# Designing a minibinder for a Clonostachys AA1-like domain

An exposed β-sheet surface poses a mixed chemical problem. Its backbone groups need hydrogen-bond partners once water is displaced, its aromatic rings offer patches to cover, and its acidic and basic side chains can lie close together. The target here, an AA1-like domain-containing protein from Clonostachys, presents such a site, built from strands and their neighbouring loops.

Target sequence: MRFIAAALSLFTALAAANTQTVEVSALHMAGRGNLATSSVHFDTTSFTLDKGSAYEVSCKADYVTAIPSGRFTGECLYPGGDRAPWAFSYDKITESSKFLLTLYNSDGAARTGRGTVPTSCSVNGDEFTCDQSELISITVSA

Starting binder, 63 residues: MDREVYDAAEEVLDDFKKYPFADGEEFALSFRFDDRNYVALIRKLPDGDLEIYDLYENPFYNR

Predicted starting complex, target first:
Amino acid sequence: MRFIAAALSLFTALAAANTQTVEVSALHMAGRGNLATSSVHFDTTSFTLDKGSAYEVSCKADYVTAIPSGRFTGECLYPGGDRAPWAFSYDKITESSKFLLTLYNSDGAARTGRGTVPTSCSVNGDEFTCDQSELISITVSA
Amino acid sequence: MDREVYDAAEEVLDDFKKYPFADGEEFALSFRFDDRNYVALIRKLPDGDLEIYDLYENPFYNR
């Protein structure tokens, strides 16, 4: 009985080892246009993965405007500037105050996960900024 | 554009090929080189390889 239970625990541990959960914090978006109609161009995005941990990562992209419907990505870096085994994308801007973030991890088996990041936005003329309003976690899996 | 910048963009793109988002048709890749910000516009060729078809500095967000 103990041996069978240990074998089942081992299978569970192997399945969990193919997944990773990361906290997303401090997501910032800035751009121009009309958030209410989703007629917008994003100038910059940034966010932090596992802030305050030994594995903290900063992800960032800065655009010149008028990438009208293309996917957006940038670099994810450790604090020292080395590239972390993380990537991200926004295939499409879907809602003015909620951002569907896709994360990719390549440390070992390739993993992917998605999460909706809630934000609070402010508008000044044709410029807007949105800042993450609630800590969320995204689980990446094979 | 200086050859060093094209070489840096190709290096970043080569690293990004390991991620599944590169299976799409087009995307924009923002990266830093020599304390400046650049954007590479990338498309998928018919053979499945990725090509940088435009590369420019983003002067408004440099630093």

Every structure and binding outcome below comes from computation rather than experiment.

In the starting model, the binder's first strand pairs with the backbone of target R71 and T73. Its first helix and the following loop lie against target R83, A87 and Y104, and its C-terminal loop reaches target Y63. Mutations always refer to the binder. Each trial is made on, and compared with, the best design so far, called the current lead.

1. Q: How does predicted affinity change with F27K? A: It falls sharply. In the current lead, F27 on the first strand rests against target R71, whereas the mutant cannot be placed reliably on the target. Lysine probably costs twice, removing a flat surface suited to arginine and bringing a positive charge near another.

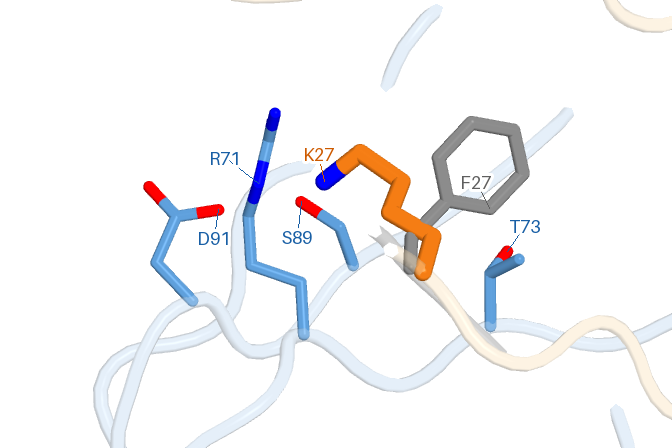
F27K is overlaid on the earlier pose near target R71 and T73, with the old side chain gray, the new one orange and target residues blue. These views use one predicted model apiece and draw its polar contacts as dashes; the description keeps to bonds found in a majority of the models.

2. Q: Does P59N damage the interface? A: Yes, predicted binding suffers. P59, in the binder's C-terminal loop, only grazes target V64, and asparagine finds no lasting partner. Binder Y19 loses its hydrogen bond to target S106, although binder P20 and E26 gain contacts with target A110 and S69, respectively. Proline's stiffness may help shape the loop, but the local contacts explain little.

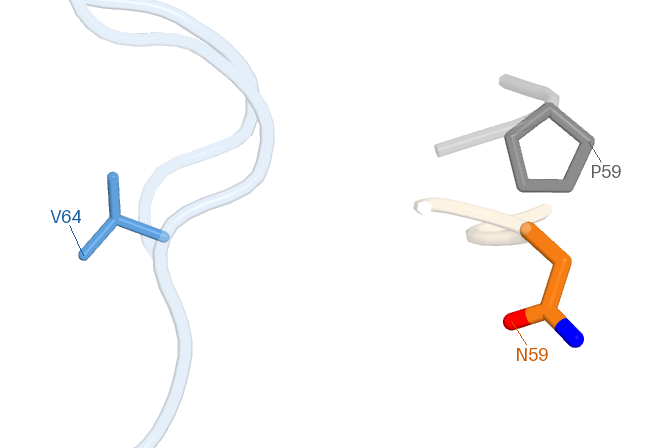
P59N is shown beside target V64.

3. Q: What is the impact of F21V/A28I/S30T on binding strength? A: Predicted strength decreases greatly, and no dependable binding mode emerges. In the current lead, loop residue F21 touches target T73 and Y104, while binder A28 and S30 make the backbone pairing with the target. Three β-branched replacements might crowd this close fit, though their effects cannot be separated.

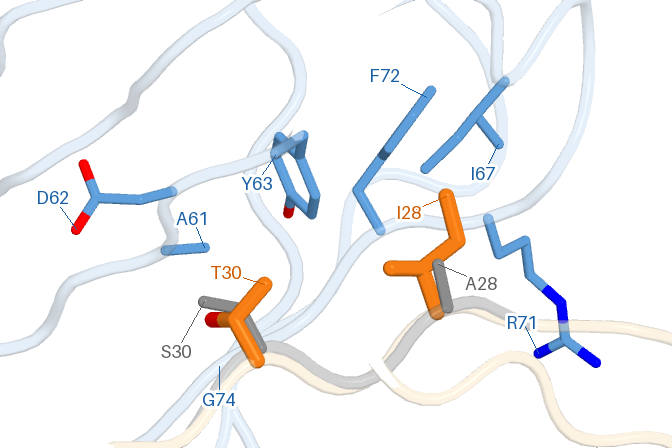
A28I and S30T are overlaid on the earlier pose near target Y63, I67 and R71.

4. Q: How does P20A/F31Y/Y61L alter the interaction? A: The predicted interaction is diminished. Binder P20, F31 and Y61 originally lie against target Y104, E75 and Y63, respectively, and the mutant's placement is uncertain. Losing rings from two binder loops could reduce the buried surface, but the hydroxyl added on the first strand may also contribute.

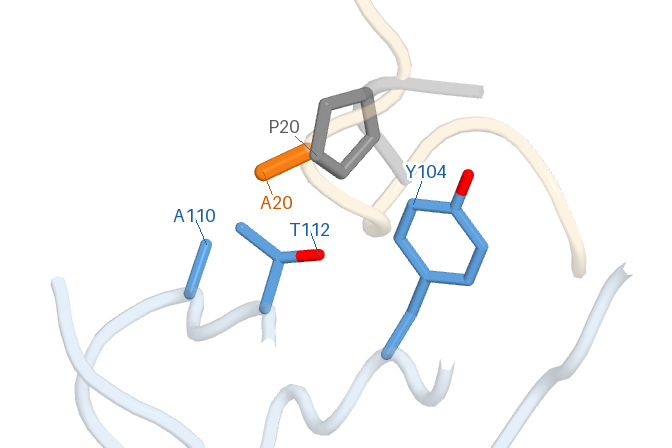
P20A is shown with target Y104, A110 and T112.

5. Q: If the current lead acquires F16Y/N37Y/N58D, which way does binding move? A: Upward, by prediction. Helix residue F16 contacts target T73 and A87; as tyrosine, it lies against target G74 and hydrogen-bonds to its backbone. On the binder's second strand, Y37 replaces a glancing contact with target D62 by packing against target Y63. Binder loop position 58 leaves that same ring and, as aspartate, hydrogen-bonds to target T65. The new polar and aromatic pairings plausibly help, but the whole binder shifts too, so no single mutation earns the credit. All three are carried forward.

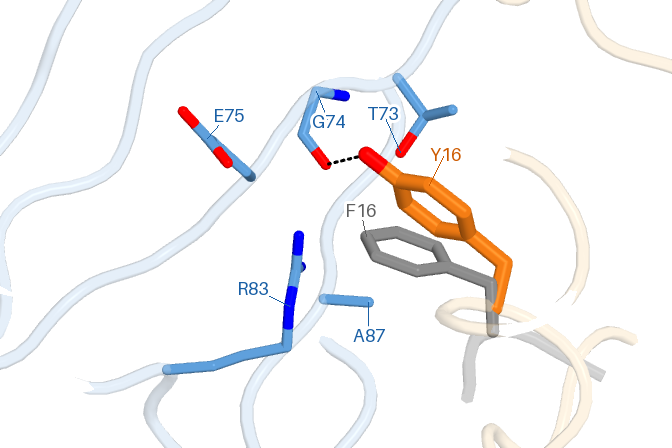
F16Y is shown with target T73, G74 and A87.

6. Q: Up, down or flat: binding after Y19S? A: Far down, in the prediction. Y19, in the loop after the binder's helix, nestles among target P85, W86, A87, Y104 and S106 and hydrogen-bonds to the backbone of target A84 and W86. With serine, the model settles on no clear arrangement. A hydroxyl on so short a side chain presumably cannot stand in for the ring.

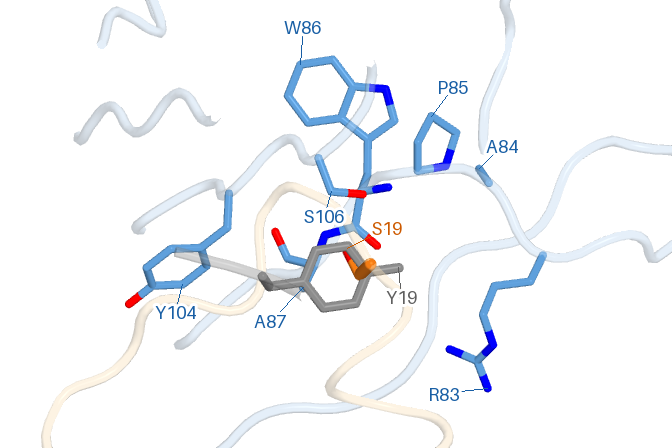
Y19S is overlaid on the earlier pose among target P85, W86, A87 and Y104.

7. Q: What change in predicted affinity results from P20Y/F21L/P59K? A: It falls steeply, and the complex is no longer modelled with confidence. Binder P20 and F21 both cover target Y104 in the current lead, while binder P59 has no stable partner. Reshaping the loop over that ring is a plausible cause, though this trial isolates nothing.

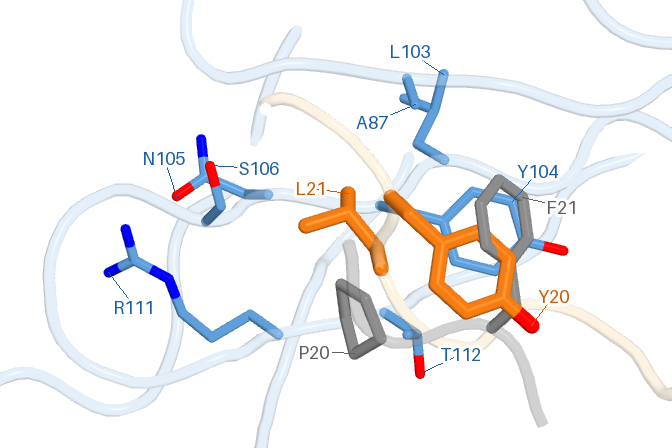
P20Y and F21L are overlaid on the earlier pose near target Y104 and T112.

8. Q: Does D15R harm the interface? A: No, it is predicted to benefit binding. Helix residue D15 forms a salt bridge with target R83. Arginine bridges to target E75 instead, while still lying against R83 despite their like charges. Binder Y16 loses its hydrogen bond to target G74, and binder A28 its contact with target I67. Arginines can stack when a carboxylate offsets their charge, which may explain the net gain. D15R joins the current lead.

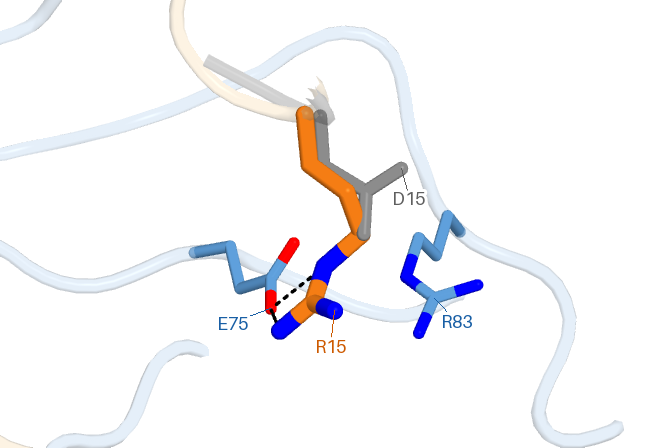
D15R is shown with target E75 and R83.

9. Q: What does K18R/Y19F/V39I do to binding strength? A: Predicted strength is essentially unaffected. Binder F19 keeps the ring contacts but loses tyrosine's hydrogen bonds. Beside it, R18 retains lysine's contact with target S106, reaches target P85 and hydrogen-bonds to S106 and the backbone of target A84. I39, on the binder's second strand, newly touches target T65. Gains may balance losses, or all may be minor. The current lead is unchanged.

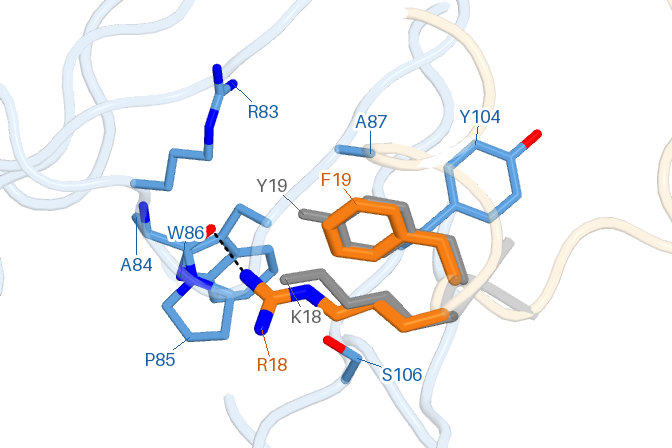
Y19F and K18R are shown with target A84, P85, W86 and S106.

10. Q: How does Y19F/Y37N/F60Y alter the interaction? A: It leaves the predicted interaction about the same. Binder F19 again preserves the ring contacts, N37 lets go of target Y63, and loop position 60 keeps target H41 but loses target R32. Among other adjustments, binder Y16 regains its bond to target G74. Both trials containing Y19F suggest that the ring matters more than its hydroxyl, although compensation is possible. None of these mutations is kept.

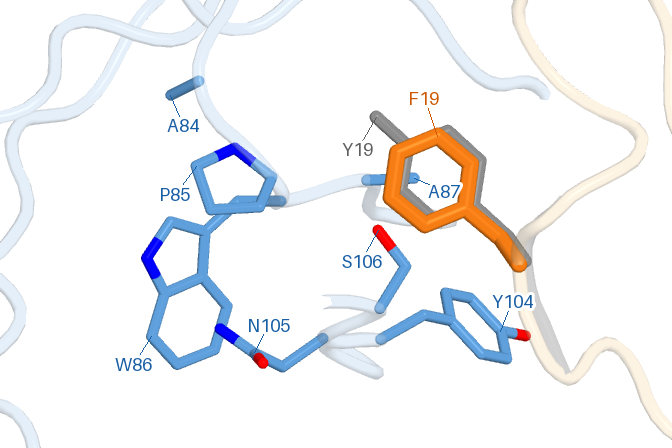
Y19F is shown with target A84, W86 and Y104.

11. Q: If the current lead acquires Y16F/F21G/E25D, where does binding go? A: Steeply downward, by prediction, with no trustworthy docking geometry. Beforehand, binder Y16 spans target T73, G74, E75 and A87, and binder F21 touches target Y104. E25, on the binder's first strand, forms a salt bridge with target R71 and a hydrogen bond with Y104. A missing hydroxyl, a floppier loop without its ring and a shorter acid could each contribute.

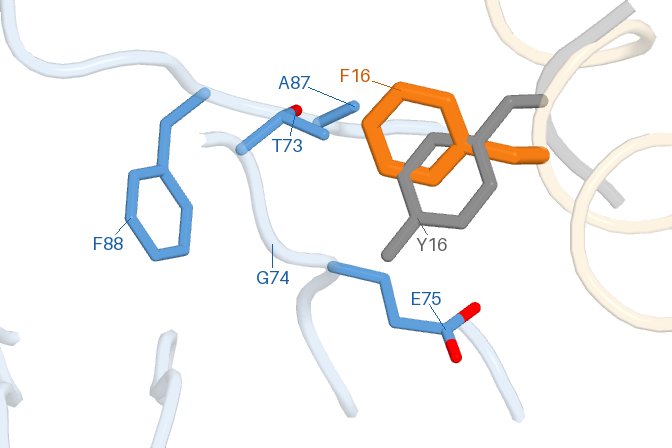
Y16F is overlaid on the earlier pose near target T73, G74, E75 and A87.

12. Q: Up, down or flat: binding after A28Q? A: Up, in the prediction. Binder A28 holds target R71 and T73 through backbone hydrogen bonds. Glutamine preserves that pairing, lies along target I67 and F72, and hydrogen-bonds to the backbone of target T65. Its slender stem and polar tip seem well matched to a nonpolar patch with exposed backbone beyond it. A28Q joins the current lead.

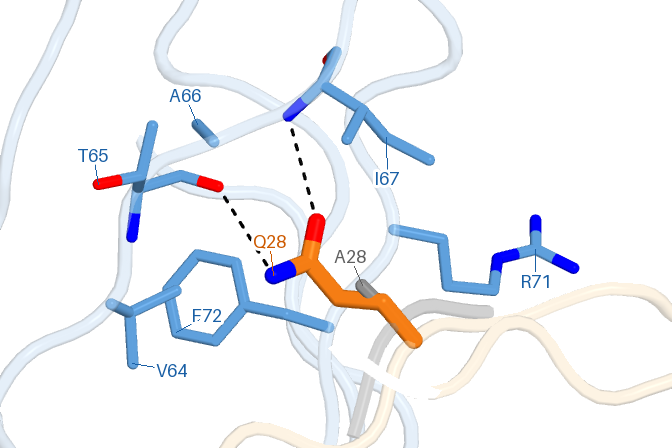
A28Q is shown with target T65, I67 and F72.

13. Q: How does predicted affinity respond to Y19M/E25R/Q28R? A: It falls sharply, and the binder's position becomes uncertain. The mutations remove the ring beside target W86, reverse the charge facing target R71, and replace the amide bonded to target T65 with a longer cation. Repulsion from R71 and poorer packing are both reasonable explanations.

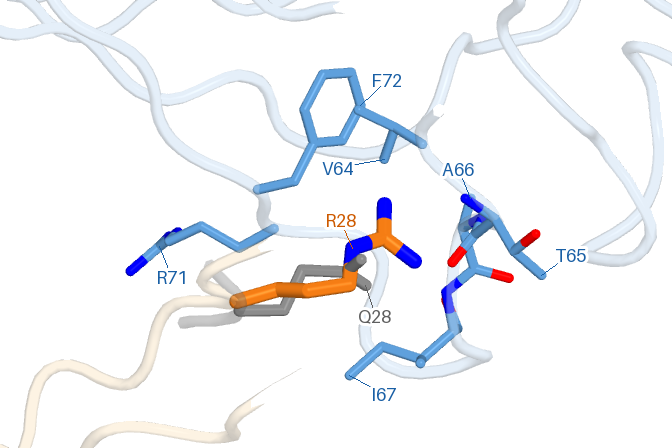
Q28R is overlaid on the earlier pose near target T65, I67 and R71.

14. Q: Does D58T damage the interface? A: Yes, predicted binding suffers badly. Binder D58 hydrogen-bonds to target T65, whereas threonine makes no persistent contact. Farther away, binder R15 loses its salt bridge to target E75, binder Y16 leaves E75 while regaining its bond to target G74, and binder Y61 leaves target H41. The aspartate may therefore help set how the whole binder sits.

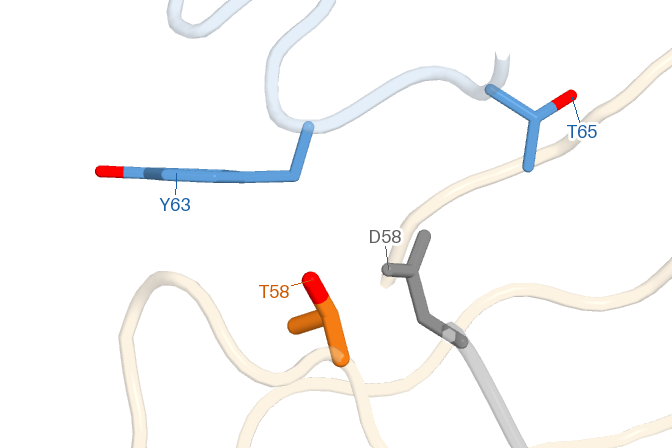
D58T is shown with target Y63 and T65.

15. Q: What is the impact of P20Y on binding strength? A: Predicted strength decreases greatly. Binder P20 fits against target Y104, A110 and T112, and the tyrosine variant yields no convincing complex. This spot probably suits a compact ring that also restrains the loop. P20Y alone could thus account for the loss in trial 7, though that does not clear its companions.

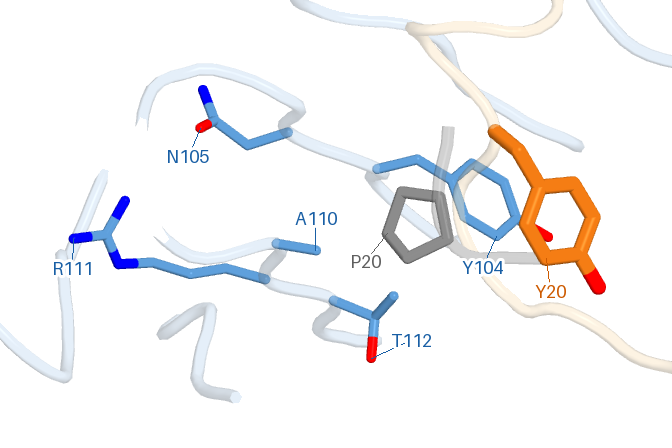
P20Y is overlaid on the earlier pose near target Y104, A110 and T112.

16. Q: How does R15L/Y16V/L41M alter the interaction? A: The predicted interaction is greatly diminished, leaving no well-defined placement. Leucine cannot reproduce binder R15's salt bridge to target E75, and valine lacks the ring that covers target G74, E75 and A87. L41, on the binder's second strand, only brushes target I67, so the helix mutations are the likelier causes, although neither is tested alone.

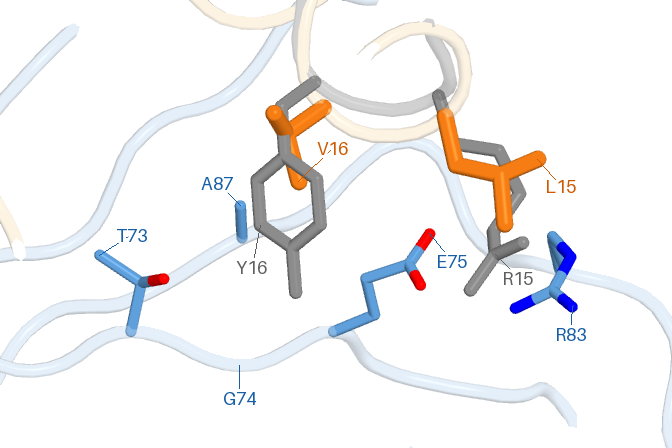
R15L and Y16V are overlaid on the earlier pose near target G74, E75 and R83.

17. Q: If the current lead acquires Y19W, which way does binding move? A: Far downward, by prediction. Tryptophan touches the same target residues that surround the tyrosine ring but loses the hydrogen bonds to target A84 and W86. Phenylalanine also loses them in variants that hold steady, so the contacts do not explain the drop. The larger indole may simply fit less well.

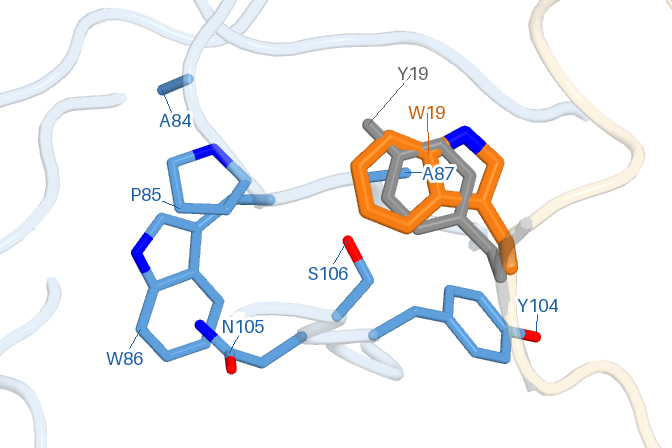
Y19W is shown with target A84, P85, W86 and Y104.

18. Q: Up, down or flat: binding after P20A/Y37N/F60D? A: Far down, in the prediction. Each smaller side chain keeps only faint contact: binder A20 with target Y104, A110 and T112, binder N37 with target Y63, and binder D60 with target R32. Binder Q28 and Y61 also lose hydrogen bonds to the target backbone, while Y19 and S30 gain contacts. Thinning several patches at once probably loosens the interface.

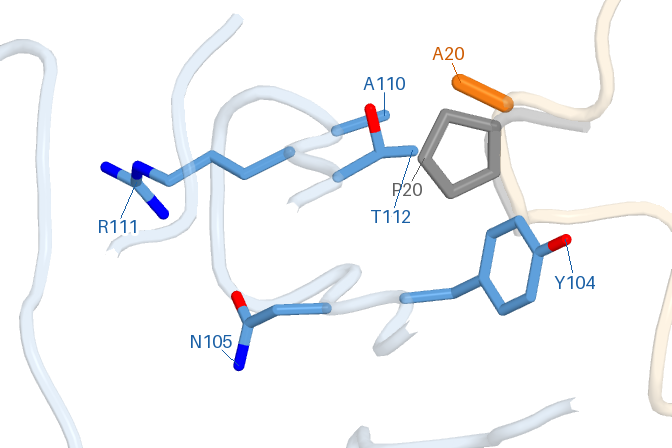
P20A is shown beside target Y104, A110 and T112.

19. Q: What change in predicted affinity follows F21I/E26Y/Q28I? A: It falls steeply, and no reliable bound arrangement is found. Binder position 21 loses the ring that meets target Y104, and position 28 loses the amide bonded to target T65. Binder E26 only skims target R71 beforehand. As in trial 3, β-branched residues arrive at both 21 and 28, so neither can be blamed individually.

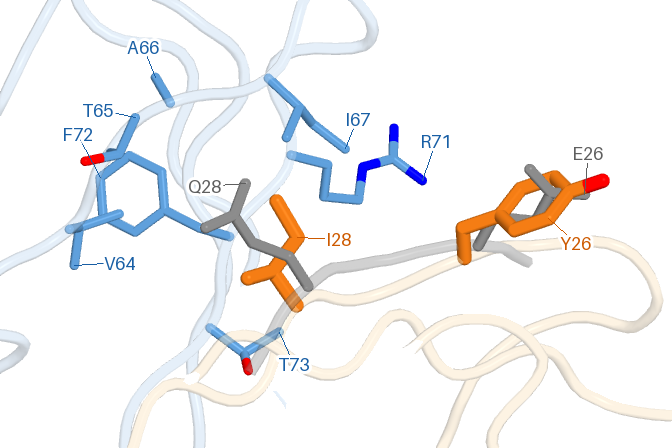
Q28I and E26Y are overlaid on the earlier pose near target T65, I67, R71 and F72.

The best design overall comes from trial 12 and carries D15R/F16Y/A28Q/N37Y/N58D. Its predicted binding is far better than that of the starting design, and its interface is modelled with confidence.

Final binder: MDREVYDAAEEVLDRYKKYPFADGEEFQLSFRFDDRYYVALIRKLPDGDLEIYDLYEDPFYNR

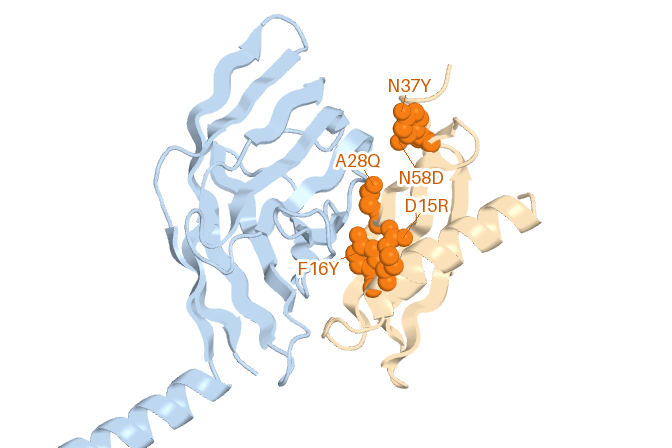
The final complex is shown with the target pale blue, the binder pale orange and side chains that differ from the start as orange spheres.

The predictions favor a binder that pairs a strand with the backbone of target R71 and T73 and anchors itself on either side. On that strand, glutamine at 28 adds packing and a hydrogen bond to target T65, while F27 and the acidic E25 attend to target R71. On the helix, arginine at 15 is preferred to aspartate, apparently because it reaches target E75, and Y16 covers the adjacent surface.

In the following loop, the models favor a six-membered aromatic ring at 19 and proline at 20, with F21 beside them on target Y104. At the other end of the site, they favor aspartate at 58 for target T65. Binder Y37, F60 and Y61 supply rings around target Y63 and H41, although their individual worth is untested.

The single changes that the predictions advise against are serine or tryptophan at 19, tyrosine at 20, lysine at 27, threonine at 58 and asparagine at 59. With less certainty, because the evidence comes from combined mutations, they also discourage removing the ring at 21, placing isoleucine or arginine at 28, reversing the charge at 25, and making 15 and 16 aliphatic.